Designing a nanobody against an Arthrobacter PASTA domain protein

A surface that mixes carboxylates with hydrocarbon poses a problem of water. Covering a nonpolar side chain releases water and is usually favorable, whereas covering a charged one strips away water that must be replaced by a suitable partner. The site considered here, on a PASTA domain-containing protein from Arthrobacter, had both kinds of side chain close together in a helical stretch, with strands and loops nearby. The binder was a nanobody of 120 residues.

Target sequence, possibly one domain of the full protein: MAAAAPTAAAIIPATAVIPANVVGMNAEALDDELSLLGFKKVIYNSDTGKTVLLLSNWTVTGIDNAGAEQAVDKAVVVHVTK

Starting nanobody: EVQLVESGGGLVQPGGSLRLSCTTSTSLSSINYLGWYRQAPGKQRELVASILNGILPQYADSMKGRFTISRDNARNTVFLEMNNLTTEDTAVYYCNAKFLRSSKKIDEYWGQGTQVTVSS

Co-folded model of the target and the binder:
Amino acid sequence: MAAAAPTAAAIIPATAVIPANVVGMNAEALDDELSLLGFKKVIYNSDTGKTVLLLSNWTVTGIDNAGAEQAVDKAVVVHVTK
Amino acid sequence: EVQLVESGGGLVQPGGSLRLSCTTSTSLSSINYLGWYRQAPGKQRELVASILNGILPQYADSMKGRFTISRDNARNTVFLEMNNLTTEDTAVYYCNAKFLRSSKKIDEYWGQGTQVTVSS
């Protein structure tokens, strides 16, 4: 059986547009939007250096490359604070 | 299960226009993400246009100014208006819908596609 990597279920968009105007959003809500857009990896950087465990406890202060078209397999960097 | 049915594809001359439709089996207001994608022979499927939770539409950079995504909630239909078409726009165009069931679970549905051929 040849389980080819590019099966019909593996047709995945190559890029998506990073949302703008996200400052003030709950980090969990933004994470859901990024997942809906197809982004596979998100890095959360806290301004205080605290480990980001429960996204619902954090507020977005920024997102790198807002509004830019970006490959979905590249990490999206989100900045957060409590 | 959600069904998506694309229509409106066909043969069009360069410089022409075409409107694609995607009719959904459920209310558009219940869908978290609606997108149009296309795939030309030998190429990866690529984003054309999308609407996230009814927010302003987003377009791939190469599509801006020529293509417009819109929706008619009463008819459960999302449209893609394509203008100033070139042979580079020849592809199968797919409608995509995603539902956020919980923060860790997205259900995704695809239509079967509609062929657009731009040729003189």
């Amino acid at each position: 059986m040849a389980a080819a990597a590019p099966t019909a279920a593996a047709i995945i968009p190559a890029t998506a547009v990073i949302p703008a105007n996200v400052v003030g959003m709950n980090a969990e809500a933004l994470d859901d939007e990024l997942s809906l857009l197809g982004f596979k990896k998100v890095i959360y950087n806290s301004d205080t250096g605290k480990t980001v465990l429960l996204l619902s406890n954090w507020t977005v202060t920024g997102i790198d490359n807002a509004g830019a078209e970006q490959a979905v397999d590249k990490a999206v960097v989100v900045h957060v604070t409590k | 299960e959600v069904q998506l049915v694309e229509s409106g594809g066909g043969l069009v001359q360069p410089g022409g226009s075409l409107r694609l439709s995607c009719t959904t089996s459920t209310s558009l207001s219940s869908i978290n993400y609606l997108g149009w994608y296309r795939q030309a022979p030998g190429k990866q499927r690529e984003l054309v246009a999308s609407i996230l939770n009814g927010i302003l539409p987003q377009y791939a950079d190469s599509m801006k100014g020529r293509f417009t995504i819109s929706r008619d909630n009463a008819r459960n239909t999302v449209f893609l208006e394509m203008n100033n078409l070139t042979t580079e726009d020849t592809a199968v165009y797919y409608c995509n819908a995603k539902f956020l069931r919980s923060s860790k679970k997205i259900d995704e549905y695809w239509g079967q596609g509609t062929q657009v051929t731009v040729s003189s």

Residues are numbered sequentially along each chain, without an antibody numbering scheme. All structures and binding outcomes were computed predictions, and none was measured.

In the starting model, the target's Leu36 lay against the nanobody's Asn32 and Tyr33 in CDR1, Leu52 in CDR2, and Lys98 and Ile106 in CDR3. Further along the site, the nanobody's Gln58 rested on target Val17, and its framework Asp61 made a backbone hydrogen bond with target Glu69. Each round altered the current lead, the best design up to that point. All substitutions were in the nanobody.

Round 1 made I55L in CDR2, where isoleucine only grazed the target's Glu33. For I55L, the model expected binding to rise. Leu55 still only grazed Glu33, but in CDR3 the nanobody's Lys104 gained a salt bridge with target Asp31. Moving a side-chain branch one carbon outward may have let the binder settle differently, though the local contacts did not explain the gain. This variant became the current lead.

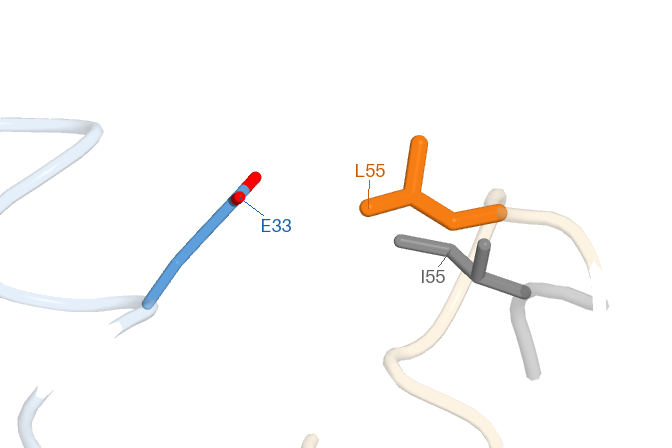
I55L beside target Glu33, with the old side chain in gray, the new one in orange and target residues in blue, as in all the close-ups. Only one of the repeated predictions is pictured each time, with dashes for its possible hydrogen bonds; some don't hold up in repeat predictions, and the text doesn't count them.

Round 2 combined L52N/Y59F in CDR2. Leu52 had packed against the target's Glu33, Leu36 and Leu37, while Tyr59 brushed target Val17. With both in place, the binder was predicted to underperform the current lead by a wide margin. Asn52 hydrogen-bonded to Glu33 but left both leucines, Phe59 still brushed Val17, and the nanobody's Leu55 now lay against target Pro19 and Glu33. An exposed hydrogen bond probably repaid little of the lost nonpolar packing, although Y59F could have contributed. The pair was dropped.

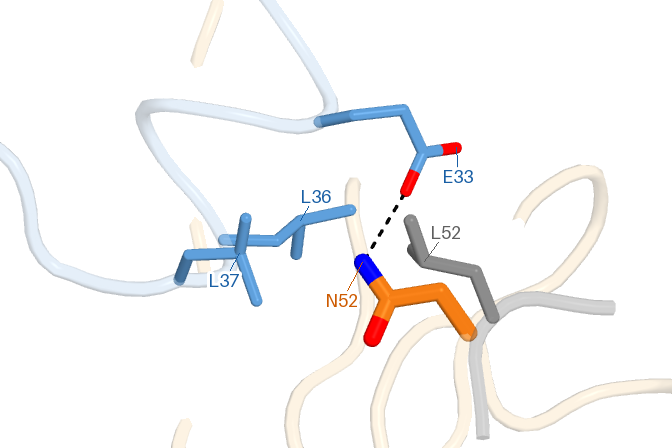
L52N with target Glu33, Leu36 and Leu37.

Round 3 tried L52D/S103T. Leu52 sat on the same patch, and Ser103 in CDR3, hydrogen-bonded to target Glu28 at the start, now lay only lightly against Glu28 and Asp32. What the pair did was sharply reduce predicted binding. The model could not place the binder with confidence, so no new contacts could be read. A carboxylate between leucines and a glutamate would plausibly suffer both dehydration and repulsion, but the two substitutions were not separated. Neither was kept.

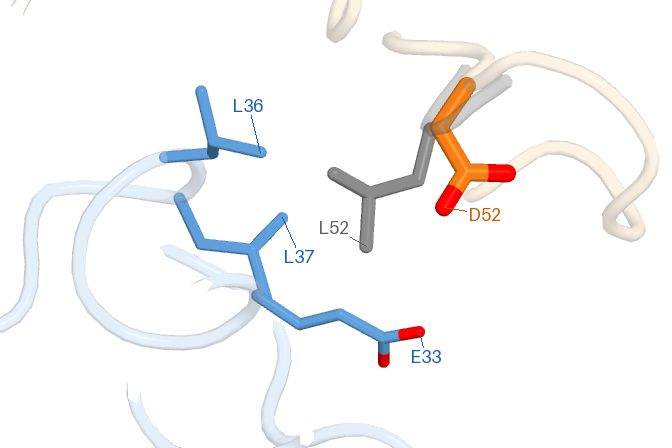
L52D, with the variant laid onto the earlier design's pose, near target Glu33, Leu36 and Leu37.

Round 4 introduced L56T/S103N. Leu56 in CDR2 had no lasting contact with the target, and Ser103 skimmed target Glu28 and Asp32. One would expect this variant, from the model, to bind more tightly than the current lead. Neither new side chain touched the target consistently. However, the nanobody's Lys104 exchanged target Asp31 for salt bridges with Glu28 and Asp32, and its Trp110 came to rest on target Pro6. Residues four apart share a face of a helix, so a lysine can reach both, and this may have been the benefit. Neither substitution could be credited alone, and both entered the current lead.

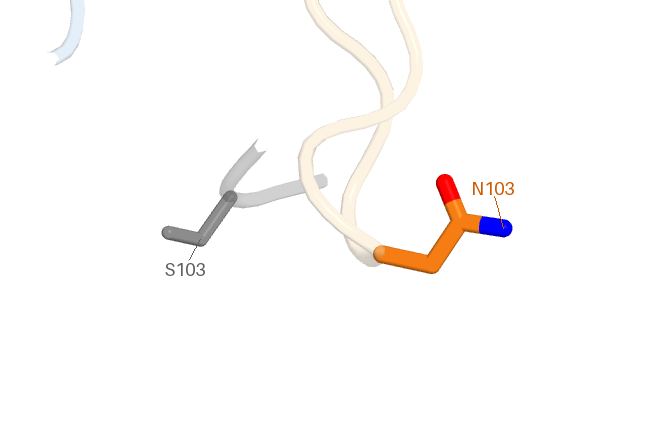
S103N, with the old binder laid onto the new pose and no target residue near enough to draw.

Round 5 made L100V in CDR3, where leucine lay across the target's Asp32 and Leu36. The substitution severely compromised predicted affinity. Val100 kept Leu36 but lost Asp32, and the Trp110 contact with target Pro6 also disappeared. Valine is one carbon shorter than leucine and was probably too small to span both helix residues. Leu100 was retained.

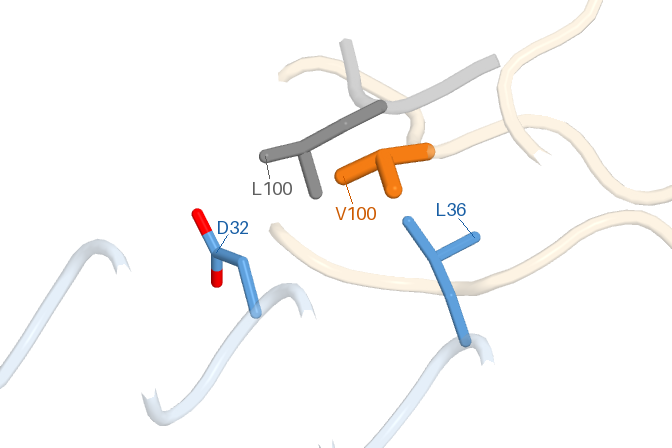
L100V with target Asp32 and Leu36.

Round 6 paired K98R/L100I in CDR3. Lys98 had packed on target Leu36 and hydrogen-bonded to its backbone, while Leu100 covered Asp32 and Leu36. For this pair, the model expected binding to rise. Arg98 kept the packing and bonded to the backbone of both Leu36 and Leu37, and Ile100 preserved the leucine's contacts. Carbonyls near the end of a helix often lack partners, and arginine's broad guanidinium group can serve neighboring ones at once. That was a plausible benefit, though isoleucine's shape might also have helped. The contact between Trp110 and target Pro6 was lost here too, so it seemed dispensable. Both substitutions joined the current lead.

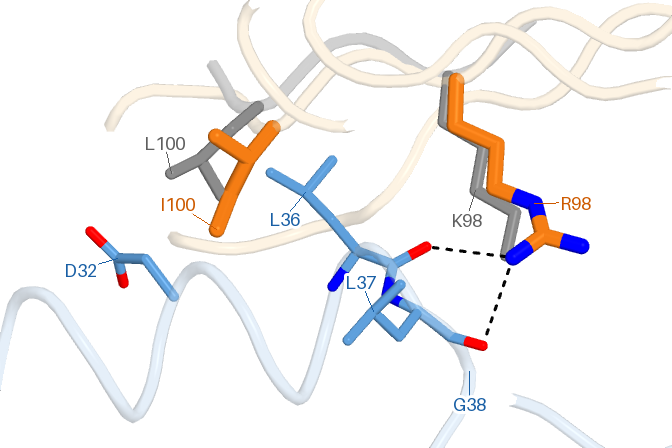
K98R/L100I with target Asp32, Leu36, Leu37 and Gly38.

Round 7 tested N32L/I100L. Asn32 in CDR1 rested on target Leu36, and Ile100 on Asp32 and Leu36. With these in place, the binder was predicted to fall far short of the current lead. Both leucines touched the same residues as their predecessors, but the binder shifted on the target. Leucine at 100 had served in earlier leads, which cast some suspicion on N32L, but the contacts settled neither the cause nor the blame. The pair was discarded.

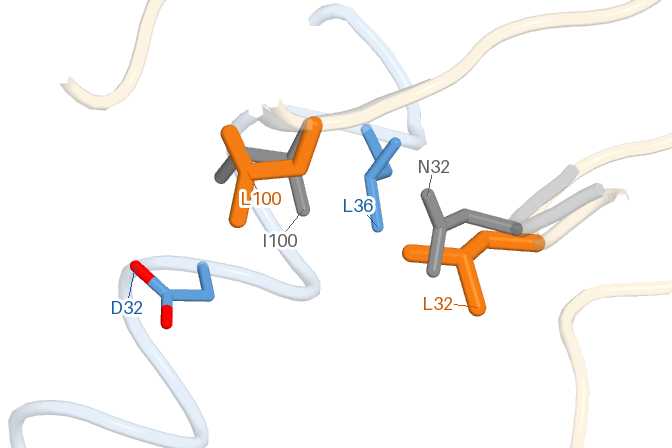
N32L/I100L with target Asp32 and Leu36.

Round 8 made N53F/I106L. Asn53 in CDR2 lay at the fringe of target Glu33 and Leu36, and Ile106 in CDR3 packed against Ser35 and Leu36. Their combined effect was to cut predicted binding heavily. Phe53 found no stable contact, while Leu106 kept the isoleucine's partners. The ring may have been poorly accommodated, or the altered branching at 106 may have fitted less well, but the contacts could not decide this. The current lead stood.

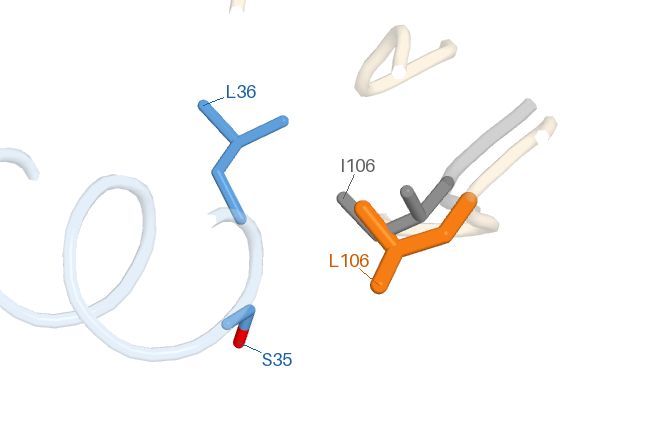
I106L with target Ser35 and Leu36.

Round 9 made L52F alone, replacing the leucine that lay on target Glu33, Leu36 and Leu37. One would expect this variant, by the model's account, to bind much more weakly than the current lead. Phe52 kept Glu33 and Leu36 but lost Leu37, and the pose moved. Hydrophobicity was apparently not enough, since a large, flat ring probably could not nestle where the branched leucine had. The substitution was not kept.

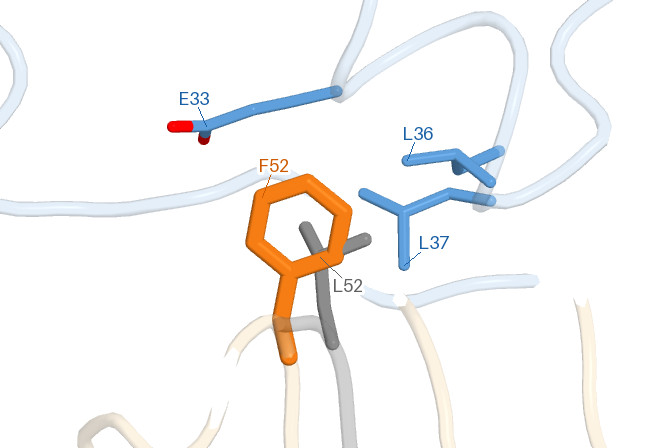
L52F with target Glu33, Leu36 and Leu37.

Round 10 combined Y33Q/Y59N. Tyr33 in CDR1 covered target Leu36 and Leu37, whereas Tyr59 had only a glancing contact with Val17. The pair greatly compromised predicted affinity, and no reliable binding pose emerged. Glutamine offers much less nonpolar surface than tyrosine, so uncovering the leucines was a reasonable explanation, but the loss of Tyr59 may have mattered as well. Both tyrosines stayed.

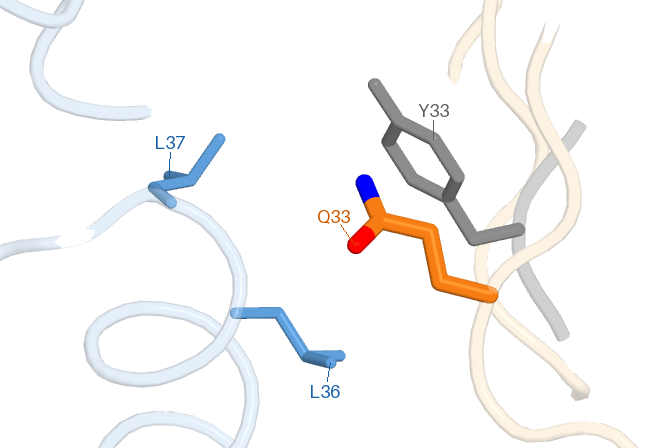
Y33Q with target Leu36 and Leu37.

Round 11 made T56M at a CDR2 position with no consistent target contact. For T56M, the model expected binding roughly to hold. Methionine likewise found no partner, although the pose shifted. Extra hydrocarbon presumably gained nothing when it had no target surface to cover. The current lead kept Thr56.

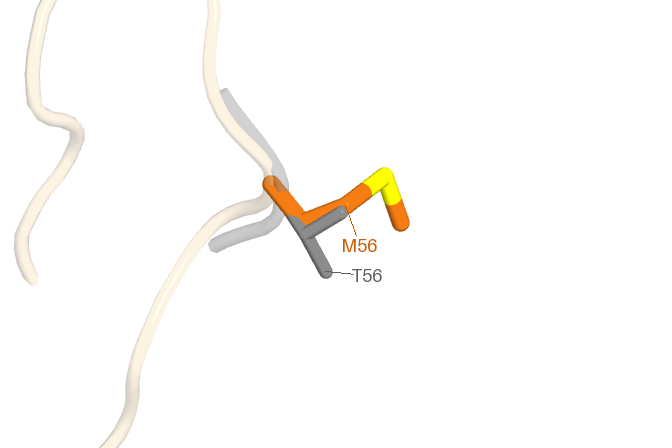
T56M, with no target residue near enough to draw.

Round 12 made K104L in CDR3. The lysine formed salt bridges with target Glu28 and Asp32 and also packed against Asp32. With leucine in its place, the binder was predicted to underperform the current lead badly, and the model could not settle on a trustworthy pose. Leucine can mimic part of lysine's hydrocarbon stem but has no charge, so this single substitution suggested that pairing with the acidic helix face helped anchor the binder. Lys104 remained.

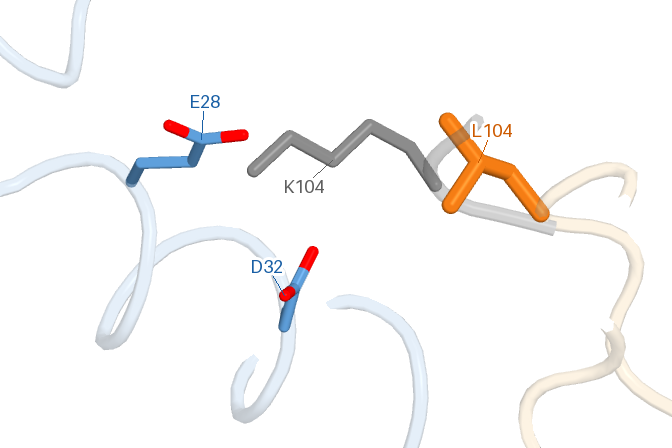
K104L with target Glu28 and Asp32.

Round 13 tried N53K, where asparagine just reached target Glu33 and Leu36. What N53K did was leave predicted binding about as it was. The pose shifted, and Lys53 made no steady contact despite the nearby glutamate. A positive charge seemed to need a well-placed partner to be useful, even on this acidic target. Asn53 was kept.

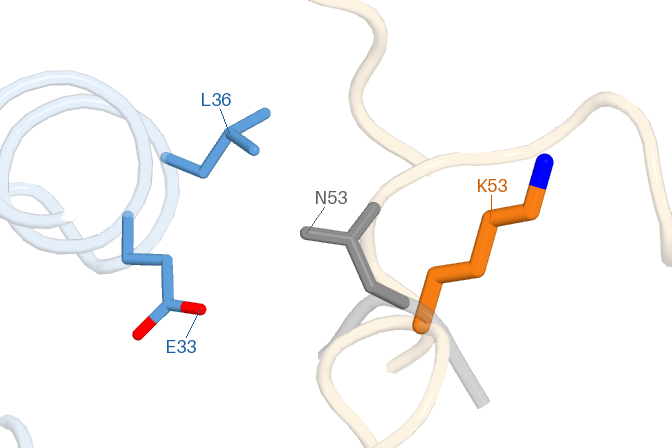
N53K with target Glu33 and Leu36.

Round 14 made L52E, again replacing the leucine on target Glu33, Leu36 and Leu37. One would expect this variant, on the prediction, to bind far more weakly than the current lead. It had no dependable pose. Glutamate would bring negative charge close to Glu33 while removing cover from the leucines. With no accompanying substitution, this result supported the reading offered for aspartate in round 3. The current lead was unchanged.

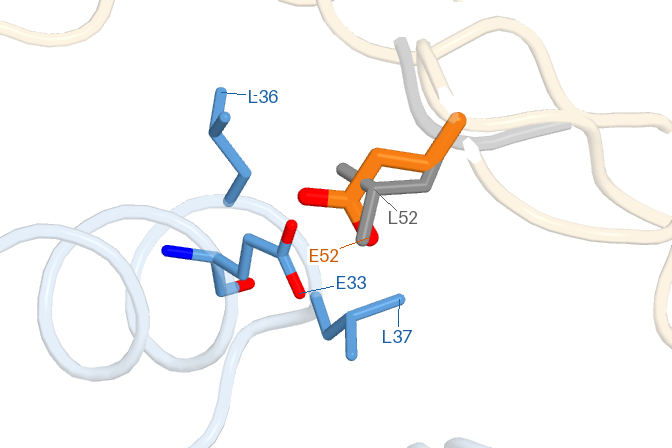
L52E, with the variant laid onto the earlier design's pose, near target Glu33, Leu36 and Leu37.

Round 15 combined L52E/I106L, altering both the leucine on target Glu33, Leu36 and Leu37 and the isoleucine on Ser35 and Leu36. The pair deeply compromised predicted affinity, and the binder's placement was again uncertain. Since L52E had done as much alone, the round showed only that I106L did not rescue it. Neither was carried forward.

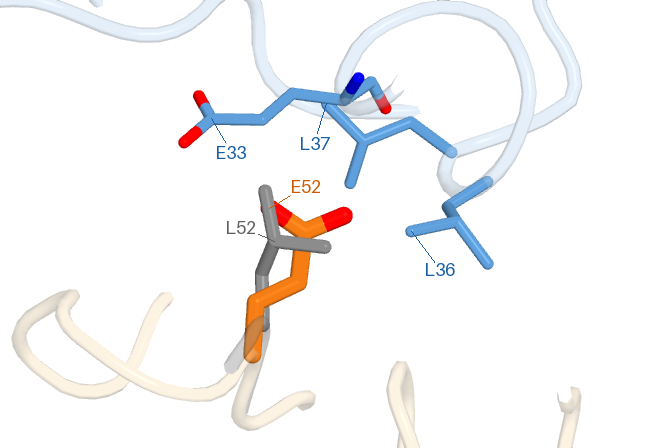
L52E from the paired variant, laid onto the earlier design's pose, near target Glu33, Leu36 and Leu37.

Round 16 made Y59R, where tyrosine lightly touched target Val17. For Y59R, the model expected binding to fall steeply. Arg59 had no stable target contact, the pose shifted, and the nanobody's Asp61 lost its backbone hydrogen bond with target Glu69. Tyr59 may have supported this segment of the nanobody more than its slight contact implied. Every variant that replaced it had fared poorly, though only this one isolated the position. Tyrosine was retained.

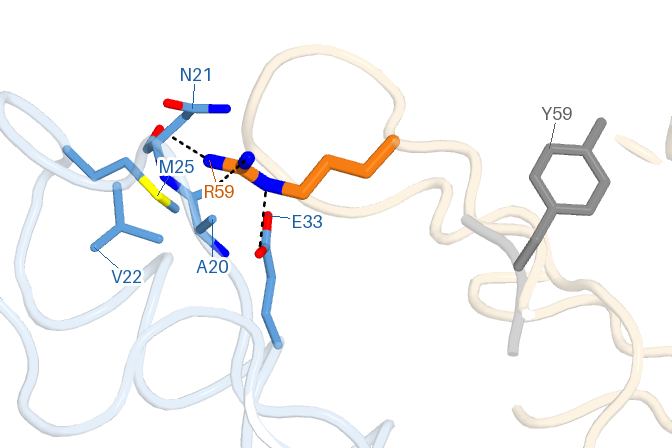
Y59R, with the old binder laid onto the new pose, near target Ala20, Asn21, Val22, Met25 and Glu33.

Round 17 made L52M at the leucine touching target Glu33, Leu36 and Leu37. With methionine in place, the binder was predicted to underperform the current lead, though less drastically than with the other replacements here. Met52 preserved all those contacts, but the pose moved. A flexible, unbranched chain could probably cover the patch without matching leucine's fit. Leu52 stayed.

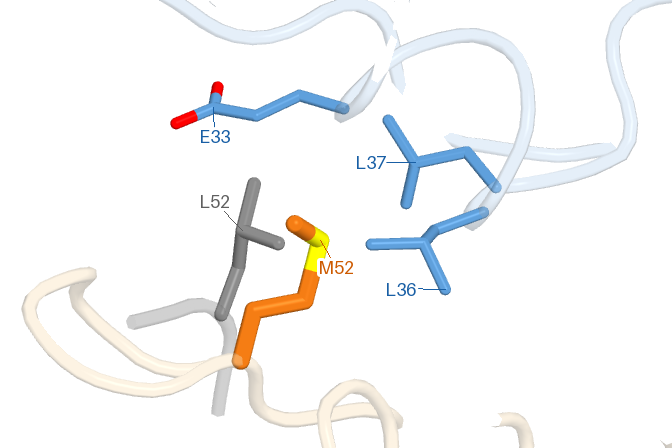
L52M with target Glu33, Leu36 and Leu37.

The best design overall was the lead from round 6, carrying I55L/L56T/K98R/L100I/S103N. It was predicted to bind far better than the starting nanobody, and its interface was modelled with confidence.

Final nanobody: EVQLVESGGGLVQPGGSLRLSCTTSTSLSSINYLGWYRQAPGKQRELVASILNGLTPQYADSMKGRFTISRDNARNTVFLEMNNLTTEDTAVYYCNARFIRSNKKIDEYWGQGTQVTVSS

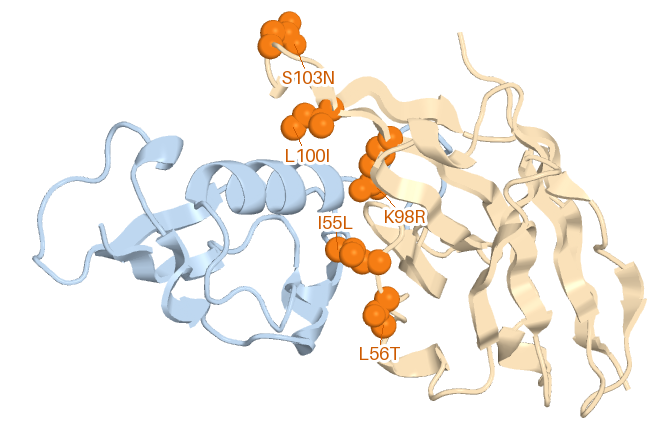
The final complex, with the target in pale blue, the binder in pale orange and the side chains that differ from the start as orange spheres.

The predictions favored a closely fitted cover over the target's Leu36 and Leu37. At nanobody position 52, leucine beat every alternative tried, with methionine costing less than aromatic, polar or acidic residues. Position 100 suited leucine or isoleucine, large enough to reach target Asp32 as well as Leu36. Asn32, Tyr33 and Ile106 completed the cover, although none was changed in isolation.

Around that core, the predictions favored polar groups with definite partners: Lys104 between target Glu28 and Asp32, and Arg98, adopted together with Ile100, at the backbone of Leu36 and Leu37. They also favored keeping Tyr59, between the contacts of Gln58 with target Val17 and Asp61 with target Glu69. Lysine at 53 and methionine at 56 added nothing. The changes to avoid were an acid or a bulky ring at 52, a shorter side chain at 100, arginine at 59, and loss of the positive charge at 104.